Substitutions in a minibinder against a DUF1934 domain-containing protein

Target sequence: MTRDVLISISGMQIAEDDSNSVEMITAGDYFLKNGNHYILYDEIQEDTGGVTRNTIKIRQSGLDIIKRGTSSVHMTFEKDKKNMSCYATPFGELMIGISTKDILIDEEEDRLKVRVAYSLDINYQHVSECNIVLDIHSKATADFRLLN

Starting 64-residue binder: DGTLYRPTFTRKGVSTTYTYYSNDRDVDVTVREPDGTERRYTYRKSEVRDELYYYALRFLFPLQ

A model of the two together, with the target as the first chain:
């Protein structure tokens, strides 16, 4: 995996008859330290100039998503565990409960794919069943037009 | 340069997709009906900002 990467993050949330999905594609940085994968990218809010720095840490046993800036949170995903966190936003704070059902990590030389299935609680109430897919590609070896 | 976001919300078979870059002021909106009909619109981010933030909070993912 090269230091410069293309980051694709997709999320899906299903509740009753409705569904929501999000796709985000951005450039960022990758490094490997002590067997853990680190993915770094920034988000800039155009209308305010505010910056949120994102760190995604992938361990053999779990996943951490850390946001610092205009939004701040540390979400921890560990298979068969519930983790609580406080999500600070410009609109207030939320108590977030993440009950992780499964984490699947697929490593290749120039690609890292992670799938997470979890249940989401907001302020101690069940909200939805969620799936996240992280798909990280080496920028130097990947032709963006040839990526599936 | 910027980050691409493409949230899609489906309600009663109607899919609404917002497509925008974090550093742009415009949002492209595509509404797809159950019969396959598509309608396309362009809005300023300020015109749809509350809806985008509401859905972002539900995903807890980096929508800015």
């Amino acid at each position: 995996m090269t230091r410069d990467v293309l980051i694709s993050i997709s999320g899906m949330q299903i509740a009753e008859d409705d569904s929501n999905s999000v796709e985000m594609i951005t450039a960022g940085d990758y490094f490997l330290k002590n067997g853990n994968h680190y993915i770094l990218y920034d988000e800039i809010q155009e209308d305010t100039g505010g910056v949120t720095r994102n760190t995604i840490k992938i361990r053999q046993s779990g996943l951490d998503i850390i946001k610092r800036g205009t939004s701040s949170v540390h979400m921890t995903f560990e298979k068969d565990k519930k983790n609580m966190s406080c999500y600070a936003t410009p609109f207030g704070e939320l108590m977030i409960g993440i009950s992780t059902k499964d984490i699947l990590i697929d490593e290749e030389e120039d690609r890292l794919k992670v799938r997470v299935a979890y249940s989401l609680d907001i302020n101690y109430q069940h909200v939805s069943e969620c799936n996240i897919v992280l798909d990280i590609h080496s920028k130097a070896t990947a032709d963006f037009r040839l990526l599936n | 340069d910027g980050t691409l976001y493409r949230p899609t919300f489906t309600r009663k078979g109607v899919s609404t997709t917002y497509t925008y870059y974090s550093n742009d002021r415009d949002v492209d909106v595509t509404v797809r009906e159950p019969d396959g009909t598509e309608r396309r619109y362009t809005y300023r981010k300020s015109e749809v900002r509350d809806e985008l933030y509401y859905y972002a909070l539900r995903f807890l993912f980096p929508l800015q």

The binder's first strand pairs with target residues S19 to I25. Its helix and tail reach a largely hydrophobic surface that includes target I9, V22, Y87, F91 and I132. All structures and binding outcomes here come from computation, not measurement. Substitutions are always in the binder, and each variant is built on the reference, the best design so far.

R11→L and L60→K: predicted binding deteriorates versus the reference. Binder R11 had a salt bridge with target D18, and binder L60 lay against target Y87, I96 and L120. The variant cannot be placed reliably, so its contacts are unknown, but burying a lysine among those hydrophobic groups would plausibly be costly.

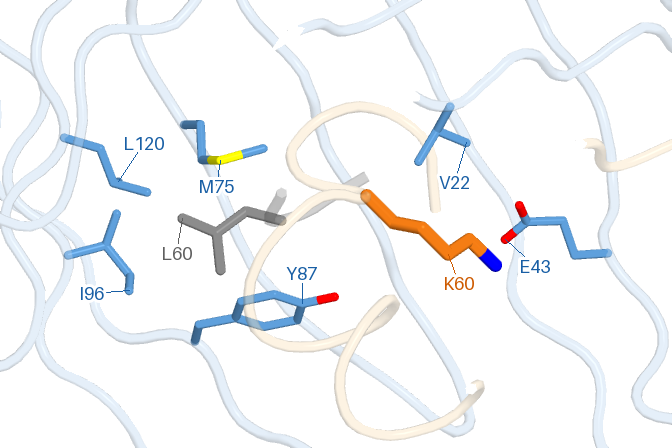
L60→K near target Y87, I96 and L120, with the variant overlaid on the earlier pose (old side chain gray, new orange, target blue). Only one of the repeated predictions is pictured each time, with dashes for its possible hydrogen bonds; the description keeps to bonds found in a majority of the models.

Relative to the reference, T3→R with P62→M weakens the predicted association. Both original residues touched target M24, and the threonine also hydrogen-bonded to target T26. The modelled pose is again too uncertain to show what replaces these contacts.

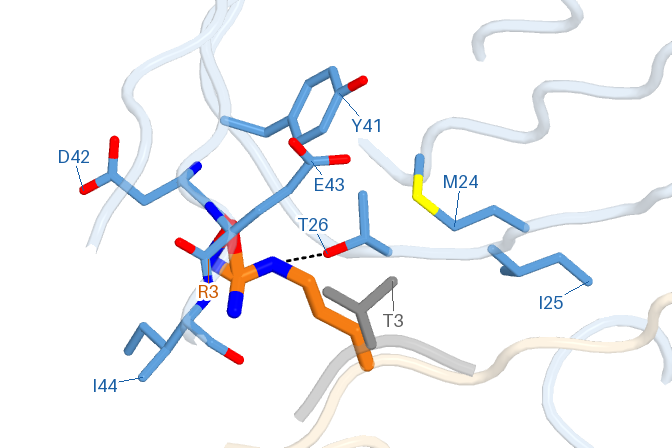
T3→R beside target M24, I25 and T26.

The variant with L4→F and P7→L has a higher predicted affinity. Binder F4 keeps the backbone pairing and side-chain contact with target I25, while binder L7 rests on target V22, which proline only grazed. Leucine also suits a strand better than proline, though either substitution could be responsible. Both carry forward.

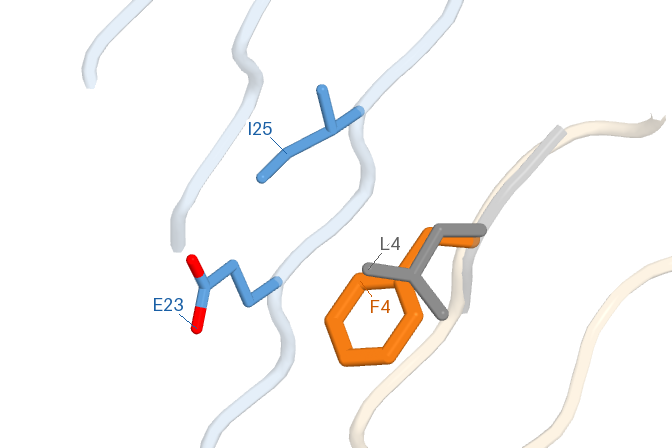
L4→F beside target E23 and I25.

With N23→L, D24→S, Y55→L and F61→L, the binder is expected to bind more tightly. Binder L23 gains contact with target I44, and binder L61 settles on target I9 and V22, where phenylalanine made only glancing contacts in the reference. Binder S24 and L55 behave much like their predecessors. Better hydrophobic fit may outweigh the loss of binder R11's polar contacts. All four enter the reference.

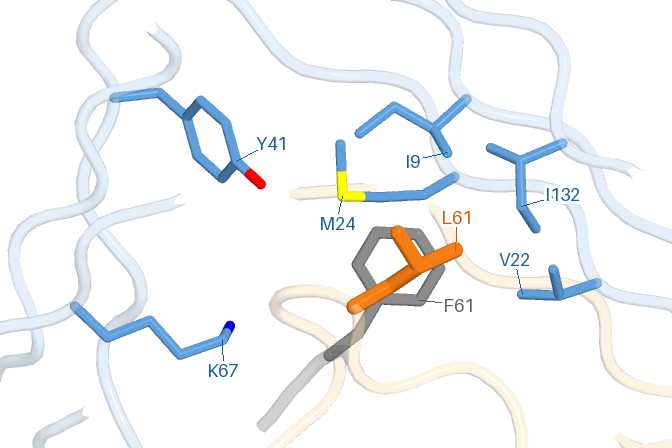
F61→L among target I9, V22, M24 and Y41.

The variant with L7→Y and F59→V underperforms the reference in predicted binding. Tyrosine still touches target V22. Binder F59, however, spanned target G11 to Q13 and N20 to V22, whereas valine reaches only target Q13 and V22. The smaller side chain probably leaves this pocket underfilled.

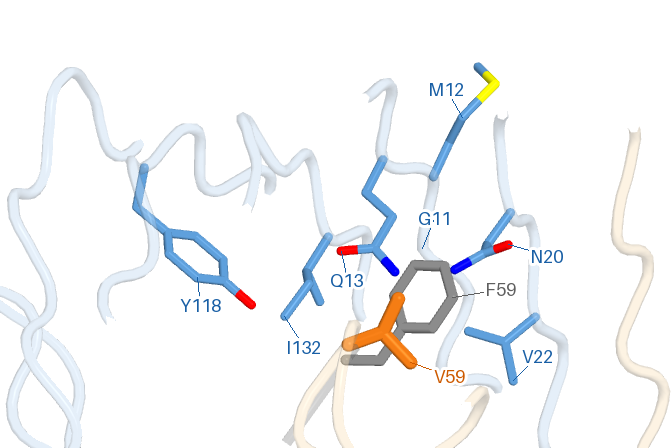
F59→V near target G11, M12, Q13, N20 and V22.

After S22→L and Q64→A, predicted affinity is much lower. The new leucine meets target I44, but binder L23 loses that contact and the pose shifts. Alanine gives up glutamine's faint contacts with target E43 and Q45. The two leucines may be competing for one spot.

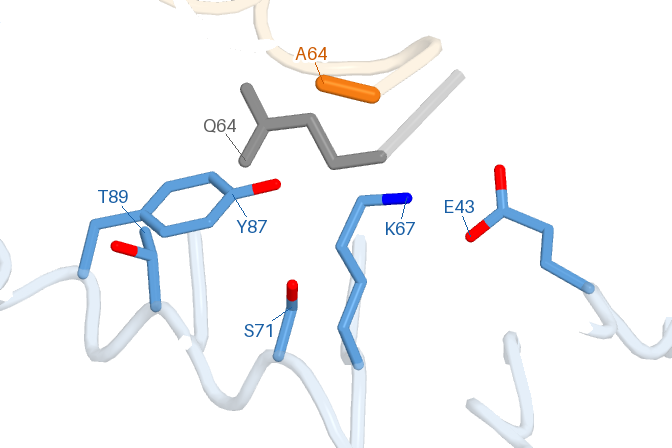
Q64→A with target E43, K67 and Y87.

L7→H, T10→Q, L57→V and P62→N: predicted binding falls below the reference. Binder positions 7 and 10 keep their contacts, but valine hardly reaches target L94 and I122, and asparagine loses proline's packing against target M24, Y41 and E43. Reduced nonpolar contact in the helix and tail is a likely cause.

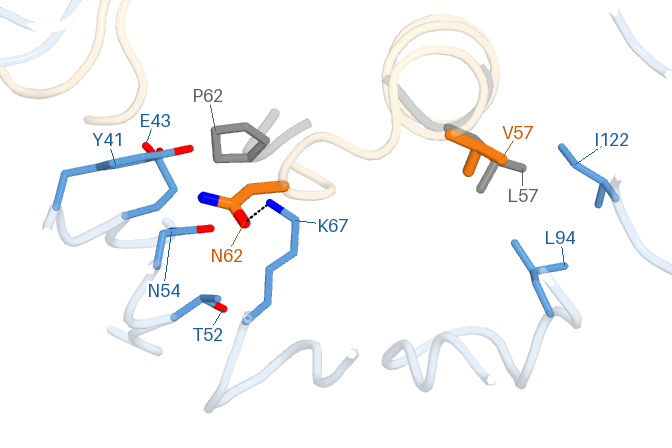
P62→N and L57→V with target Y41, E43, L94 and I122.

Relative to the reference, F4→M alone weakens the predicted association. Methionine keeps both the backbone pairing and the packing with target I25, while binder Y5 loses its hydrogen bond to target E43. A rigid aromatic ring may seat this end of the strand better than a flexible chain.

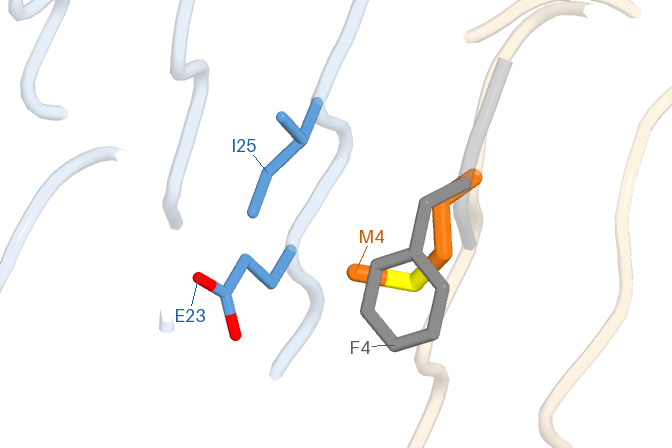
F4→M beside target E23 and I25.

The variant with R58→G and F59→L appears to have far lower affinity in the prediction. Glycine gives up arginine's packing against target Q13 and V127, leucine only skims the pocket that phenylalanine filled, and the pose moves. Glycine may also loosen the end of the helix.

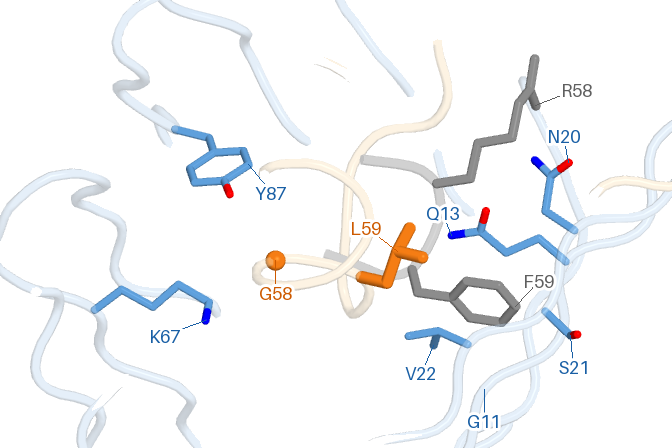
F59→L and R58→G near target G11, Q13, N20 and V22.

With L23→R, the binder is expected to bind about as tightly, and the reference stays. Arginine trades leucine's packing on target I44 for marginal contact with target I44 and E46. That packing therefore seems dispensable, and its loss is unlikely to explain the S22→L variant by itself.

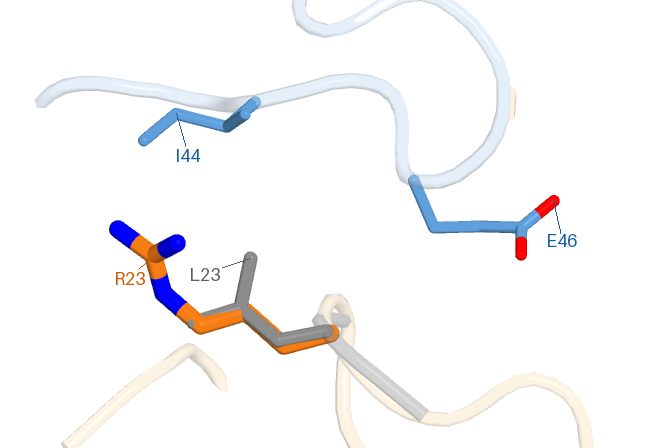
L23→R beside target I44 and E46.

The variant with T3→V, R11→M, L23→V and K45→R trails the reference in predicted binding. Binder V3 still touches target M24 and T26 but lacks the hydroxyl to hydrogen-bond with the latter, and binder V23 draws back from target I44. Contacts at binder positions 11 and 45 hardly change. The missing hydrogen bond is one possible cause.

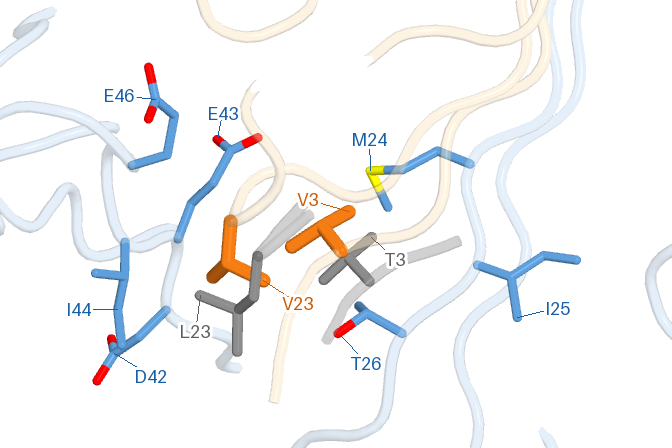
T3→V and L23→V with target M24, T26, I44 and E46.

After L7→T and P62→K, predicted affinity is far lower. Threonine only brushes target V22, and lysine abandons proline's seat on target M24, Y41 and E43, forming no salt bridge in exchange. Both positions swap nonpolar packing for a polar side chain, which likely accounts for the drop.

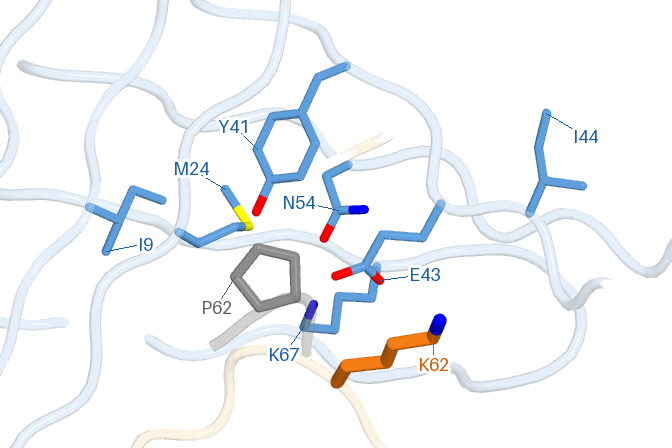
P62→K near target M24, Y41 and E43.

G2→A, S22→L, L61→F and P62→N: predicted binding deteriorates sharply. Alanine remains peripheral, and binder L22 again takes target I44 from binder L23. Phenylalanine reaches target I9, I65 and I132 but leaves target V22, while asparagine again loses proline's packing. The tail may fit less well, though no single cause is isolated.

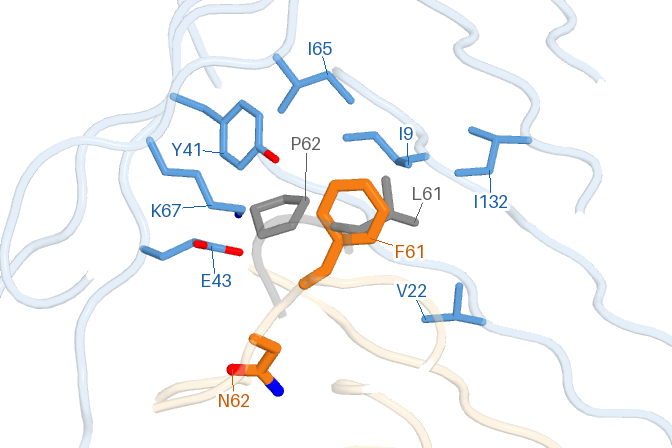
L61→F and P62→N with target I9, V22, Y41, E43 and I65.

Relative to the reference, R58→L strengthens the predicted association. Arginine lay against target Q13 and V127, whereas leucine touches target N20 and its backbone hydrogen-bonds to target Y118. Binder F59 also gains contact with target C130. An uncharged, helix-friendly residue may let this segment seat more closely. This variant becomes the reference.

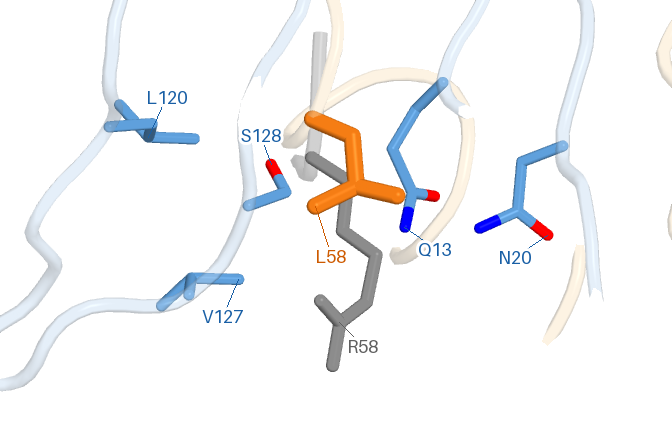
R58→L near target Q13, N20 and V127.

The variant with F4→L, L23→D, Y53→M and L61→F has a much lower computed affinity. Binder positions 4, 53 and 61 keep their target partners, but aspartate leaves target I44 and puts a negative charge near target E46. Binder L58's hydrogen bond to target Y118 also disappears. Repulsion may contribute, as may undoing two earlier substitutions.

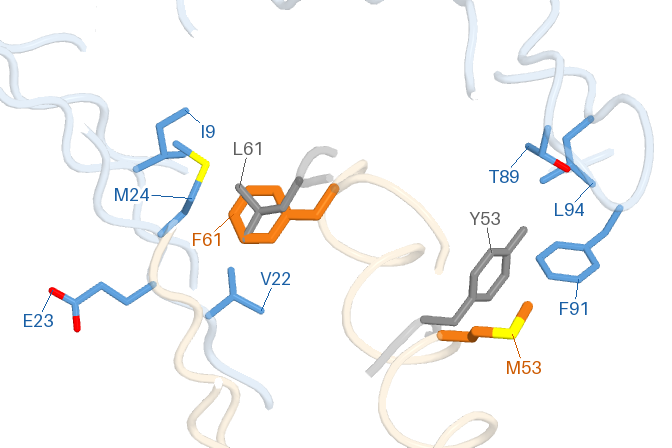
L61→F and Y53→M with target I9, V22, M24 and F91.

With R11→D and R25→K, the binder is expected to bind more tightly. Aspartate loses arginine's salt bridge to target D18 and hydrogen bonds to target S19 and N20, and sits near a like charge. Lysine retreats from target E46. Binder T10 rearranges its contacts with target D18 to N20, which may compensate, but the contacts do not clearly explain the gain. Both substitutions are kept.

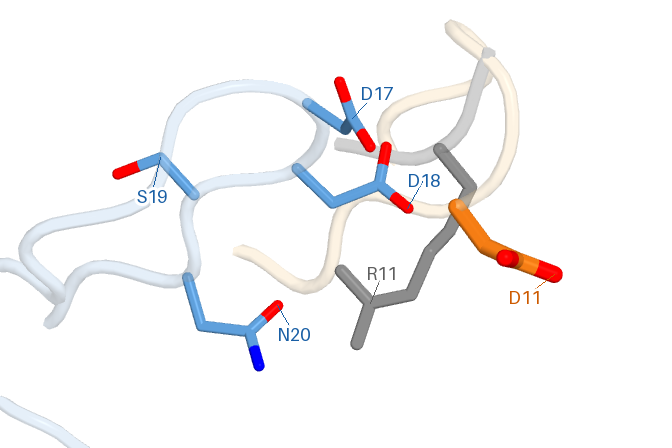
R11→D beside target D18, S19 and N20.

This last variant is the best overall, with a confidently modelled interface and predicted binding far better than at the start. It carries L4→F, P7→L, R11→D, N23→L, D24→S, R25→K, Y55→L, R58→L and F61→L.

Final binder sequence: DGTFYRLTFTDKGVSTTYTYYSLSKDVDVTVREPDGTERRYTYRKSEVRDELYYLALLFLLPLQ

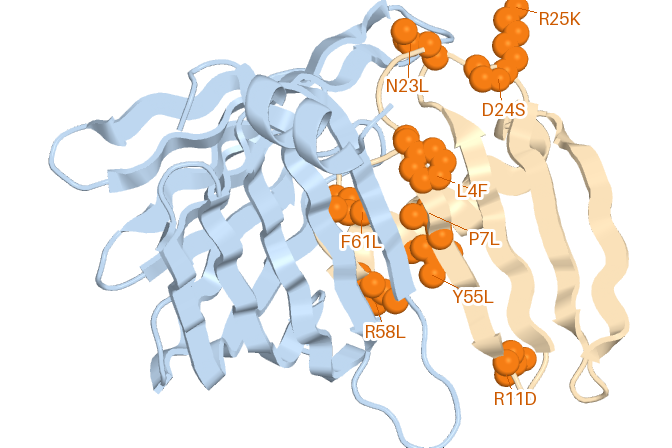
The final complex, with the target pale blue, the binder pale orange and side chains that differ from the start as orange spheres.

The predictions favor a binder strand that pairs with target S21, E23 and I25. Along it they favor phenylalanine at binder position 4 against target I25, leucine at 7 against target V22, and probably threonine at 3 to hydrogen-bond with target T26.

In the helix and tail they favor closely fitted hydrophobic side chains. Binder F59 fills the pocket around target G11, Q13 and V22, with binder L58 beside it and binder L57 on target L94 and I122. Binder L60 lies on target M75, F77 and Y118, binder L61 on target I9 and V22, and binder P62 on target M24 and Y41. Binder position 23 accepts leucine or arginine, and a salt bridge to target D18 appears unnecessary.

Methionine at binder position 4 is disfavored on its own. The other warnings come from combined substitutions and are less certain: avoid shrinking binder positions 57 or 59, charging 60, returning phenylalanine to 61, replacing proline at 62, or placing leucine at 22 or aspartate at 23.